# Lab notebook: a minibinder against a Microbacteriaceae oxidoreductase

The target is the nitroreductase family deazaflavin-dependent oxidoreductase from Microbacteriaceae; the sequence shown may be one domain of it.

Target sequence: MPPIERMLADVTGGRMQISSVFVPSLILTTRGAKSGLARDTVLMYTADGYGRAIVAGTNWAAPSHPAWTYNLLAHPEAEITVRGRRYVVRASVIDGDARDRVWRHLESQWPEYRAYERDSGRTARLFLLTLVRKLHG

Starting binder sequence: QSIFDFPDLTQKEIVEILRANEPEIIDIFKELVKRIDEEMYESLSDESKEIFDAAKKLLASKDYGKSFFKLVGNFNQFILQVMIEQRR

Backbone model:
Amino acid sequence: MPPIERMLADVTGGRMQISSVFVPSLILTTRGAKSGLARDTVLMYTADGYGRAIVAGTNWAAPSHPAWTYNLLAHPEAEITVRGRRYVVRASVIDGDARDRVWRHLESQWPEYRAYERDSGRTARLFLLTLVRKLHG
Amino acid sequence: QSIFDFPDLTQKEIVEILRANEPEIIDIFKELVKRIDEEMYESLSDESKEIFDAAKKLLASKDYGKSFFKLVGNFNQFILQVMIEQRR
Repeated sequence: MPPIERMLADVTGGRMQISSVFVPSLILTTRGAKSGLARDTVLMYTADGYGRAIVAGTNWAAPSHPAWTYNLLAHPEAEITVRGRRYVVRASVIDGDARDRVWRHLESQWPEYRAYERDSGRTARLFLLTLVRKLHG
Repeated sequence: QSIFDFPDLTQKEIVEILRANEPEIIDIFKELVKRIDEEMYESLSDESKEIFDAAKKLLASKDYGKSFFKLVGNFNQFILQVMIEQRR
């Protein structure tokens, strides 16, 4: 399988090498809800103040919830990697009255973000990730 | 001060750059779909196939101009997922 970076360079004529520059992203490492094994997923995130970020289980508008949301519900302590550095975070569910305010915040930074939820036919799971500690190494 | 701040560009600035270059970005995505279908698809993980198929379907719809930021989000996620899988 050819490297995706090479294909991007070919398609863009060398103008667009790394898509992570365009979208703030993290690697979320969750504990599998049934297996207990580590699962890595790349997610867009939205900053929400000191040591706080929001991730949304929009799953590209697919009708199923993404696996990482089940994993966070079962095991809310997780790891993230942001710009090569690793951290422990704790997930809390954003529900009830806070959901609409949080969606307005998400959409103020990424237009049409809630369209994923509307297109999926389900209510997307929203999580606040709060920094617990840095990991060394 | 926060580990989640994006140090070089604000998210607003990123959005403005993307909007200003929409026709070129759409053309890039169309060529990328063609290349992935021809050269990579059968080797993709099931997860990467699902992300790609959703992005390809959105791009093929006549409404993608109204859904540009969804399209960018889908392709960004696909590209990053494949990058991580290829590094393992």

Every structure and every verdict on binding below was computed from predicted models; nothing was measured at the bench.

## Mid-helix positions on helices 1 and 3

Round 1 tested R35N. In the parent sequence, here the starting design, the binder's Arg35 sat on helix 1, where it lay against the target's Met7 and formed a salt bridge with the target's Asp10. The substitution put a shorter, uncharged side chain there. Tagged R35N, the binder was now predicted to bind the target about as before, and the parent sequence stayed in place. Asn35 only grazed the target's Met7 and Val11, and the salt bridge was gone. Nearby, the binder's Ile36 and Leu44 now touched the target's Met1, and Ser43 hydrogen-bonded to that residue's backbone. These new contacts may have made up for the lost charge pair.

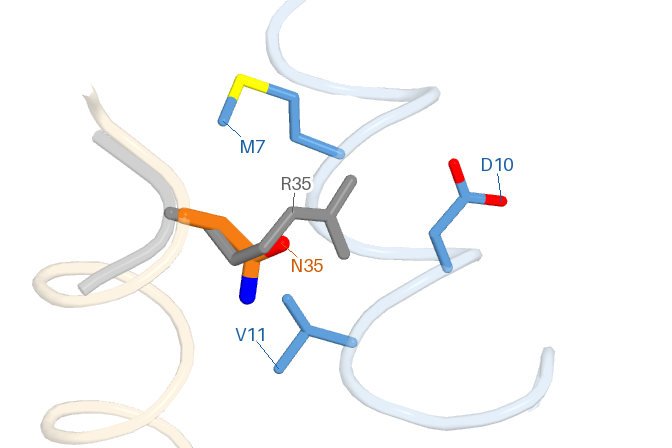
Close-up of R35N with the target's Met7, Asp10 and Val11; the old side chain is gray, the new one orange and the target's residues blue. Dashes in these pictures mark polar contacts in a single prediction; the description keeps to bonds found in a majority of the models.

Round 2 returned to the parent sequence and tested N76M. The binder's Asn76, on helix 3, rested against the target's Val23. Methionine is longer and greasier, a plausible partner for a valine. Per the model, N76M probably left recognition of the target intact, so it was not carried forward. Met76 touched the same Val23 and no further target residue. The likely reason is that the added hydrophobic length found nothing new to cover.

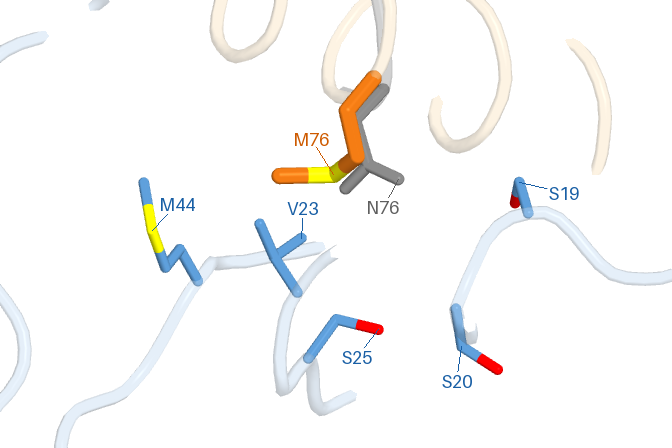
Close-up of N76M with the target's Ser19, Ser20, Val23, Ser25 and Met44.

## The N-terminal loop

Round 3 tested Q1V at the very first residue of the binder. In the parent sequence, Gln1 made only a glancing contact with the target's Tyr50. The substitution exchanged a polar side chain for a small hydrophobic one. After Q1V, the binder likely bound as before, by prediction, and the parent sequence was kept. Val1 grazed Tyr50 just as lightly, while the neighboring Ser2 of the binder now lay against that tyrosine. A residue with so little contact probably had little influence to gain or lose.

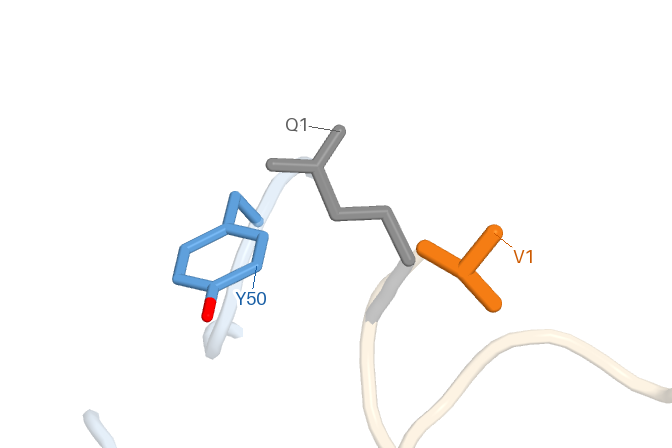
Close-up of Q1V with the target's Tyr50.

Round 4 moved to the binder's Phe4 and tested F4W. In the parent sequence, this loop residue was well buried: its ring lay against the target's Tyr45, Ala47, Gly51, Arg52, Ala53, Ile80 and Val82, and its backbone hydrogen-bonded to Tyr45. Tryptophan kept the aromatic character and added bulk. The way I see it, F4W was a non-event for predicted binding, and it was set aside. Trp4 kept the backbone hydrogen bond and most of the old neighbors, lost Ala47, and reached the target's Tyr87, Val89 and Leu131. The site apparently had room for a larger ring, though the extra contacts brought no predicted benefit.

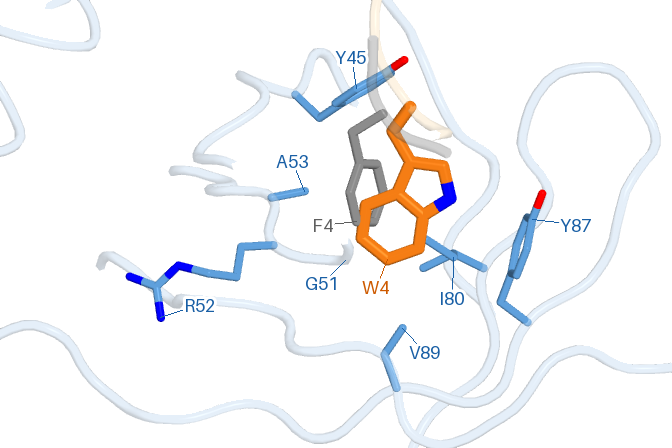
Close-up of F4W with the target's Tyr45, Gly51, Arg52, Ala53, Ile80, Tyr87 and Val89.

Round 5 tested F4H on the same parent sequence, so the same Phe4 contacts were at stake. Histidine is also a ring, but smaller and more polar. If I had to sum up the predicted effect of F4H in a word, it would be neutral; the parent sequence remained. His4 nevertheless held no steady contact with the target, and the binder's Ile3 lost its backbone hydrogen bond to the target's Arg83. The polar ring may suit a greasy site poorly, but the contacts do not explain why the predicted binding held.

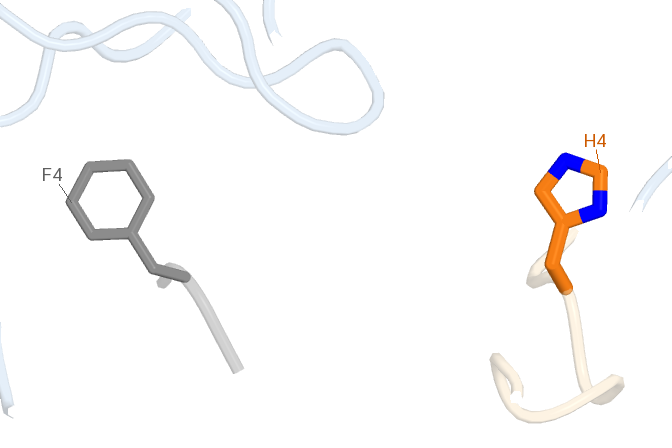
Close-up of F4H, with the old binder laid onto the new pose; no target residue is close enough to be drawn.

Round 6 tested F4V, again in place of the parent sequence's Phe4. This substitution kept the hydrophobic character but removed the ring. Against the target, F4V made for an unchanged binder, as far as the model could tell, and it was not carried forward. Val4 touched only the target's Tyr45 and Val82, and the backbone hydrogen bond to Tyr45 was lost. The binder's Ile3 gained contacts with the target's Gly51 and Leu131 but gave up its hydrogen bond to Arg83. The smaller side chain filled less of the site, and Ile3 may have covered part of the difference.

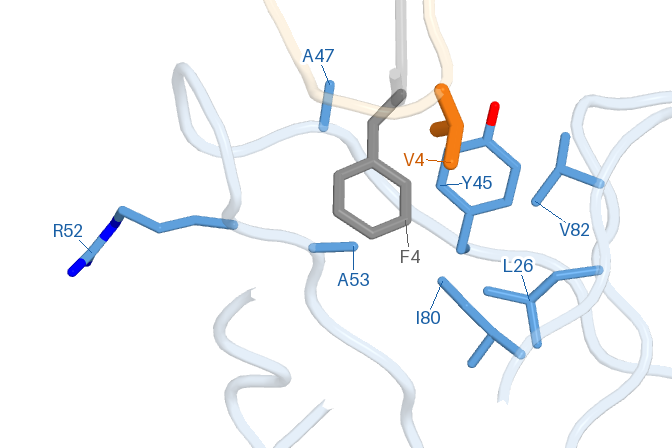
Close-up of F4V with the target's Leu26, Tyr45, Ala47, Arg52, Ala53, Ile80 and Val82.

## Helix 2 and the start of helix 1

Round 7 tested A54G on helix 2. In the parent sequence, the binder's Ala54 touched the target's Trp60 with its single methyl group, and glycine has no side chain at all. Tagged A54G, the binder was now predicted to bind the target as before, and the parent sequence stood. Gly54 had no steady contact with the target, while the binder's Gln77, on helix 3, now lay against Trp60. That replacement contact may be why the loss of one methyl group went unnoticed.

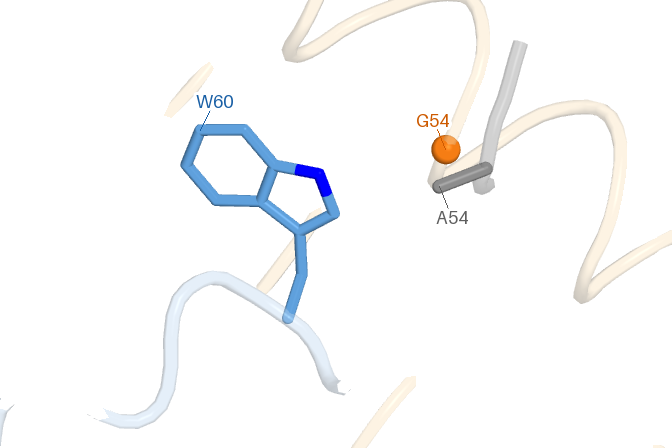
Close-up of A54G with the target's Trp60.

Round 8 tested V15I on helix 1. The binder's Val15 lay against the target's Trp110 and Pro111 in the parent sequence, and isoleucine offered the same kind of surface with one more carbon. Per the model, V15I probably left recognition of the target intact, and the substitution was dropped. Ile15 touched the same two residues. Around it, the binder's Val72 and Asn76 picked up the target's Phe22 while Ile14 lost it. With shape and polarity so nearly conserved, little change was to be expected.

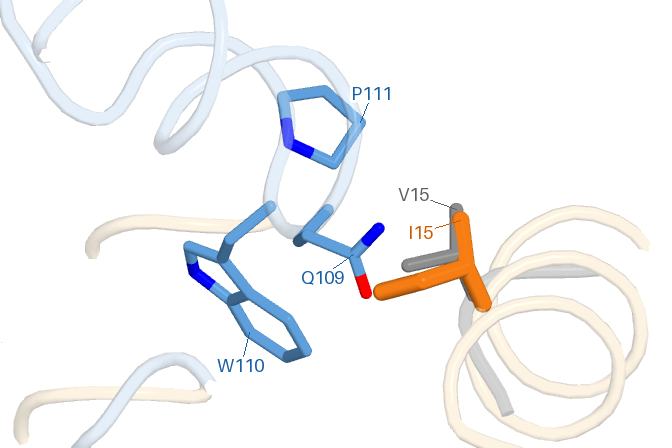
Close-up of V15I with the target's Gln109, Trp110 and Pro111.

## The loop ahead of helix 1, and the Tyr116 patch

Round 9 tested F6N. In the parent sequence, the binder's Phe6, in the loop before helix 1, rested on the target's Val21 and Pro24. Asparagine gave up that hydrophobic ring for a small polar group. After F6N, the binder likely bound tighter, according to the prediction, by a plain margin; it became the new parent sequence. The side chain of Asn6 formed a hydrogen bond to the backbone of Val21. This suggests that a polar partner for the exposed backbone was worth more here than the greasy contact it replaced.

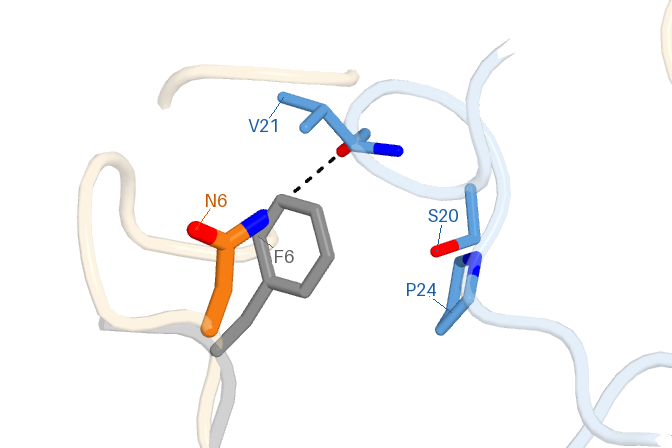
Close-up of F6N with the target's Ser20, Val21 and Pro24.

Round 10 built on that sequence and tested K70D on helix 3. The binder's Lys70 lay against the target's Tyr116, shared a backbone hydrogen bond with it, and formed a salt bridge with the target's Asp119. The substitution reversed the charge from positive to negative. The way I see it, K70D was a large loss for predicted binding, and the parent sequence kept Lys70. Asp70 still touched Tyr116 and added a side-chain hydrogen bond to it, but it now sat close to Asp119 with a like charge. Repulsion between the two acids, in place of the salt bridge, is the likely cause.

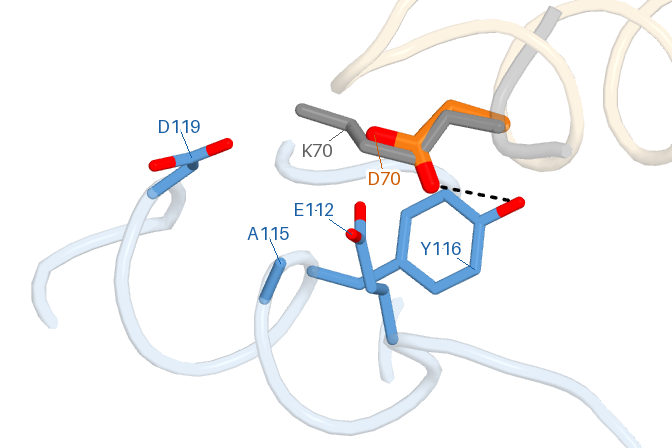
Close-up of K70D with the target's Glu112, Ala115, Tyr116 and Asp119.

## Along helices 2 and 3

Round 11 tested M83Q on helix 3. In the parent sequence, the binder's Met83 lay against the target's Ile4, Glu5 and Ile18. Glutamine is of similar length but polar. If I had to sum up M83Q in a word, it would be neutral, by prediction, and the parent sequence did not change. Gln83 kept Ile4 and Glu5, lost Ile18, and gained a hydrogen bond to Glu5. The polar gain and the hydrophobic loss may have roughly cancelled.

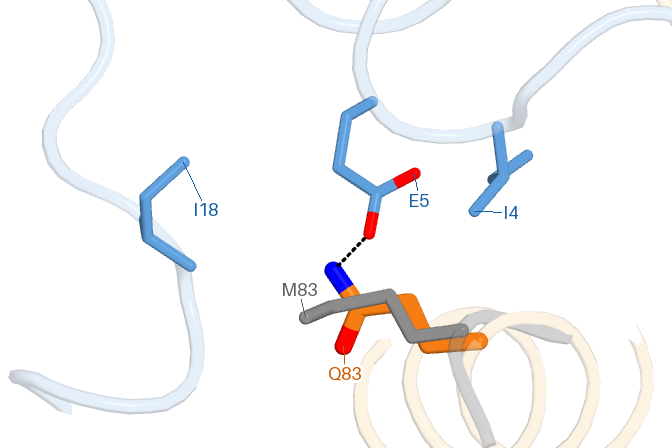
Close-up of M83Q with the target's Ile4, Glu5 and Ile18.

Round 12 tested E47D on helix 2. The binder's Glu47 only brushed the target's Thr41 in the parent sequence. Aspartate kept the negative charge on a side chain one carbon shorter. Against the target, E47D made for an unchanged binder in the prediction, and it was not adopted. Asp47 had no steady contact with the target. The position probably lay too far at the edge for this change to matter.

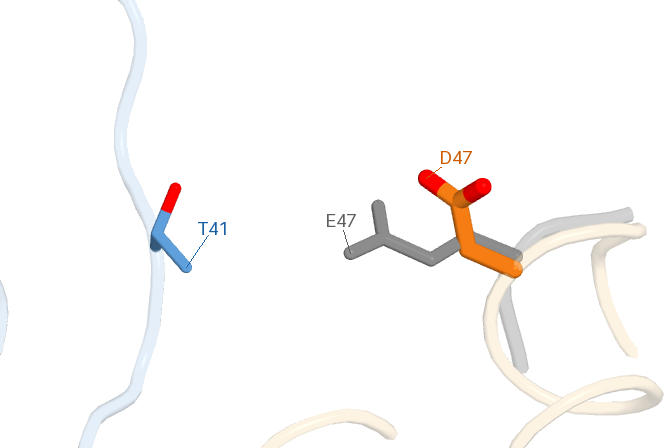
Close-up of E47D with the target's Thr41.

Round 13 came back to the binder's Asn76 with N76D. In the current parent sequence, Asn76 touched the target's Val23 and also hydrogen-bonded to the target's Ser25. Aspartate is almost the same size but carries a negative charge. Tagged N76D, the binder was now predicted to bind the target as before, so Asn76 stayed. Asp76 still touched Val23, but the hydrogen bond to Ser25 was gone. As with methionine earlier, only the Val23 contact persisted, and the hydrogen bond was apparently not critical.

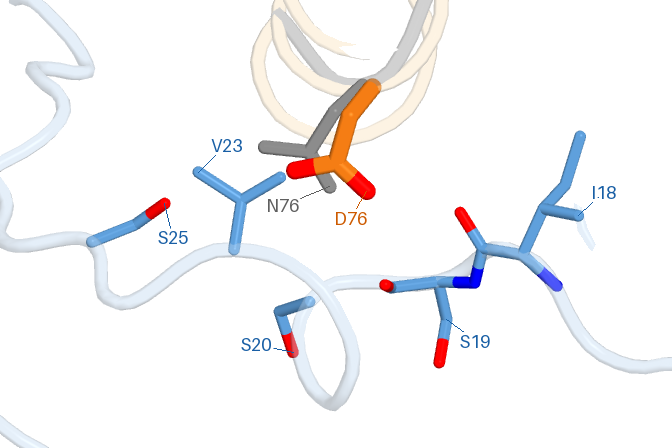
Close-up of N76D with the target's Ile18, Ser19, Ser20, Val23 and Ser25.

Round 14 came back to the binder's Lys70 with K70R. In the parent sequence, this lysine still touched the target's Tyr116 and formed the salt bridge with Asp119. Arginine kept the positive charge on a larger, flatter head group. Per the model, K70R probably enhanced recognition of the target, and by a large margin; it was carried forward into the parent sequence. Arg70 kept the salt bridge and the Tyr116 contact, added the target's Ala115, and its backbone now hydrogen-bonded to Glu112 as well as Tyr116. The binder's neighboring Phe69 also gained Glu112. The likely reason is that arginine kept the favorable charge pairing while covering more surface.

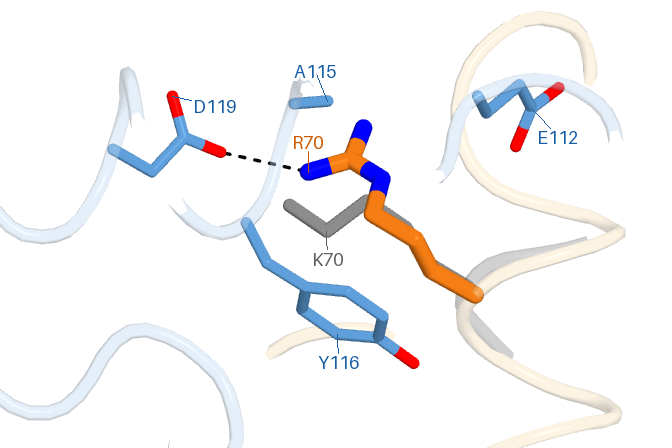
Close-up of K70R with the target's Glu112, Ala115, Tyr116 and Asp119.

## The N-terminal loop again, and the Trp60 side of helix 3

Round 15 tested D5L in the N-terminal loop. In the parent sequence, the binder's Asp5 met the target through a backbone hydrogen bond to Arg83. Leucine replaced a charged side chain with a hydrophobic one. After D5L, the binder likely bound as before, by prediction, and Asp5 was retained. Leu5 made the same backbone hydrogen bond. Since that bond does not depend on the side chain, the position could plausibly accept either residue.

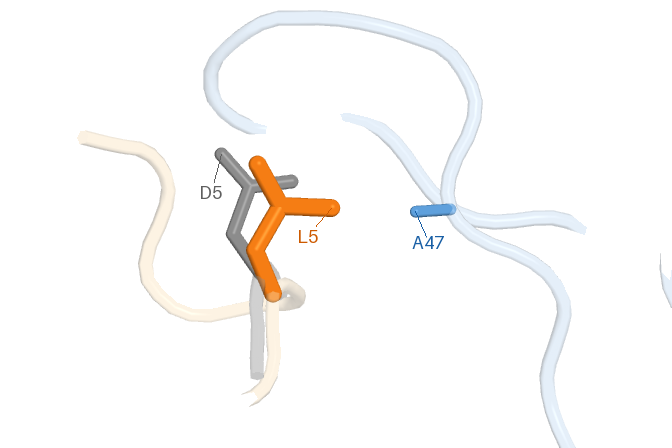
Close-up of D5L with the target's Ala47.

Round 16 tested F4Y, with Asn6 and Arg70 now in the parent sequence. There, the binder's Phe4 touched the target's Tyr45, Ala47, Gly51, Arg52, Ala53 and Ile80, and kept its backbone hydrogen bond to Tyr45. Tyrosine is phenylalanine plus a hydroxyl group. The way I see it, F4Y was a plain loss for predicted binding, and Phe4 stayed. Tyr4 kept every one of those contacts and added Val82, so the contacts do not explain the result. An unpaid cost of burying the hydroxyl is possible, but it remains a guess.

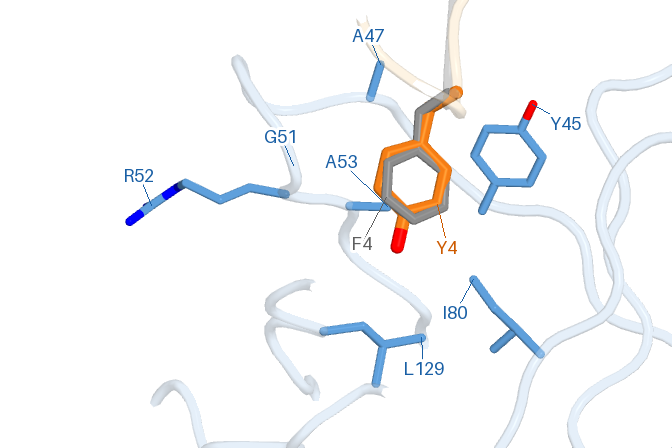
Close-up of F4Y with the target's Tyr45, Ala47, Gly51, Arg52, Ala53, Ile80 and Leu129.

Round 17 tested Q77I on helix 3. In the parent sequence, the binder's Gln77 lay against the target's Val42 and Trp60. Isoleucine replaced this polar side chain with a branched hydrophobic one. If I had to sum up Q77I in a word, it would be better, as a prediction and by a plain margin; it was carried forward. Ile77 kept Val42 and Trp60 and added the target's Val23 and Met44. A hydrophobic side chain probably suited these mostly greasy neighbors better than an amide did.

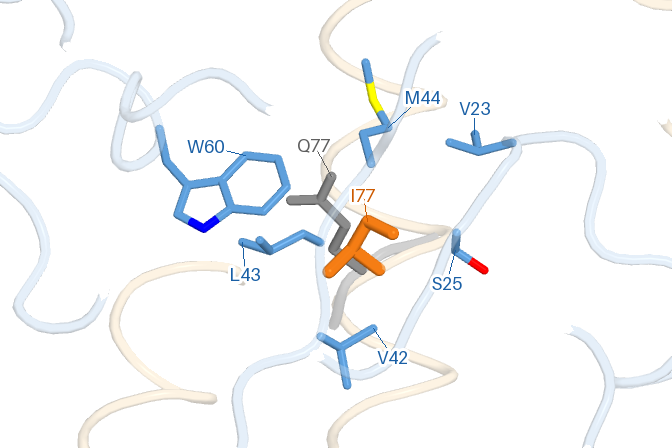
Close-up of Q77I with the target's Val23, Ser25, Val42, Leu43, Met44 and Trp60.

## The final design and what this target wants

The best design combined F6N, K70R and Q77I, and it was predicted to bind far better than the starting sequence.

Final binder sequence: QSIFDNPDLTQKEIVEILRANEPEIIDIFKELVKRIDEEMYESLSDESKEIFDAAKKLLASKDYGKSFFRLVGNFNIFILQVMIEQRR

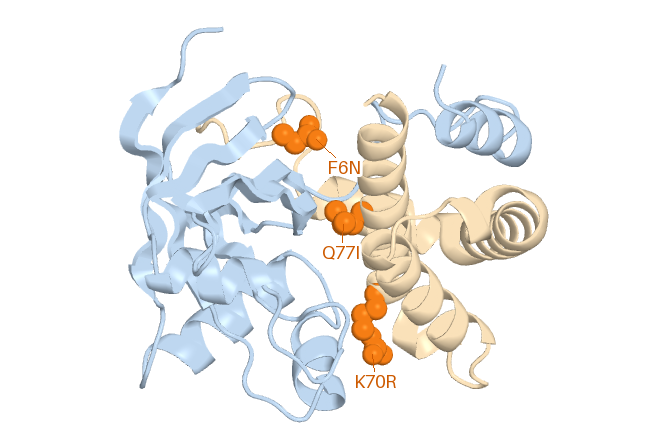
The whole final complex, with the target in pale blue, the binder in pale orange and the side chains that differ from the start as orange spheres.

The predictions favor a positive charge at binder position 70, beside the target's Tyr116 and Asp119. Arginine was strongly preferred to lysine, and aspartate was strongly disfavored, so an acid should be kept away from Asp119. At position 77, they favor a hydrophobic side chain that can cover the target's Val23, Val42, Met44 and Trp60. At position 6, they favor a small polar residue able to hydrogen-bond to the backbone of Val21; there, a large aromatic ring did less well. Each of these three gains was seen on its own, in a single substitution.

Position 4 calls for more caution. Phenylalanine filled a largely hydrophobic site and was never bettered, yet tryptophan, histidine and valine were predicted to do about as well in the starting sequence. Only tyrosine, tried later in an improved sequence, scored as a loss. The safe reading is to keep phenylalanine and avoid tyrosine, without claiming that the site demands an aromatic ring.

Other positions looked tolerant of the changes tried. Position 76 accepted asparagine, methionine or aspartate, and position 35 did not depend on its salt bridge with Asp10. Positions 1, 5, 15, 47, 54 and 83 each took one substitution without a clear predicted change. Effort is better spent where a side chain can meet a defined need of the target: a charge to pair, a backbone group to satisfy or a greasy patch to cover. More contacts alone were no guarantee, as tryptophan and tyrosine at position 4 showed.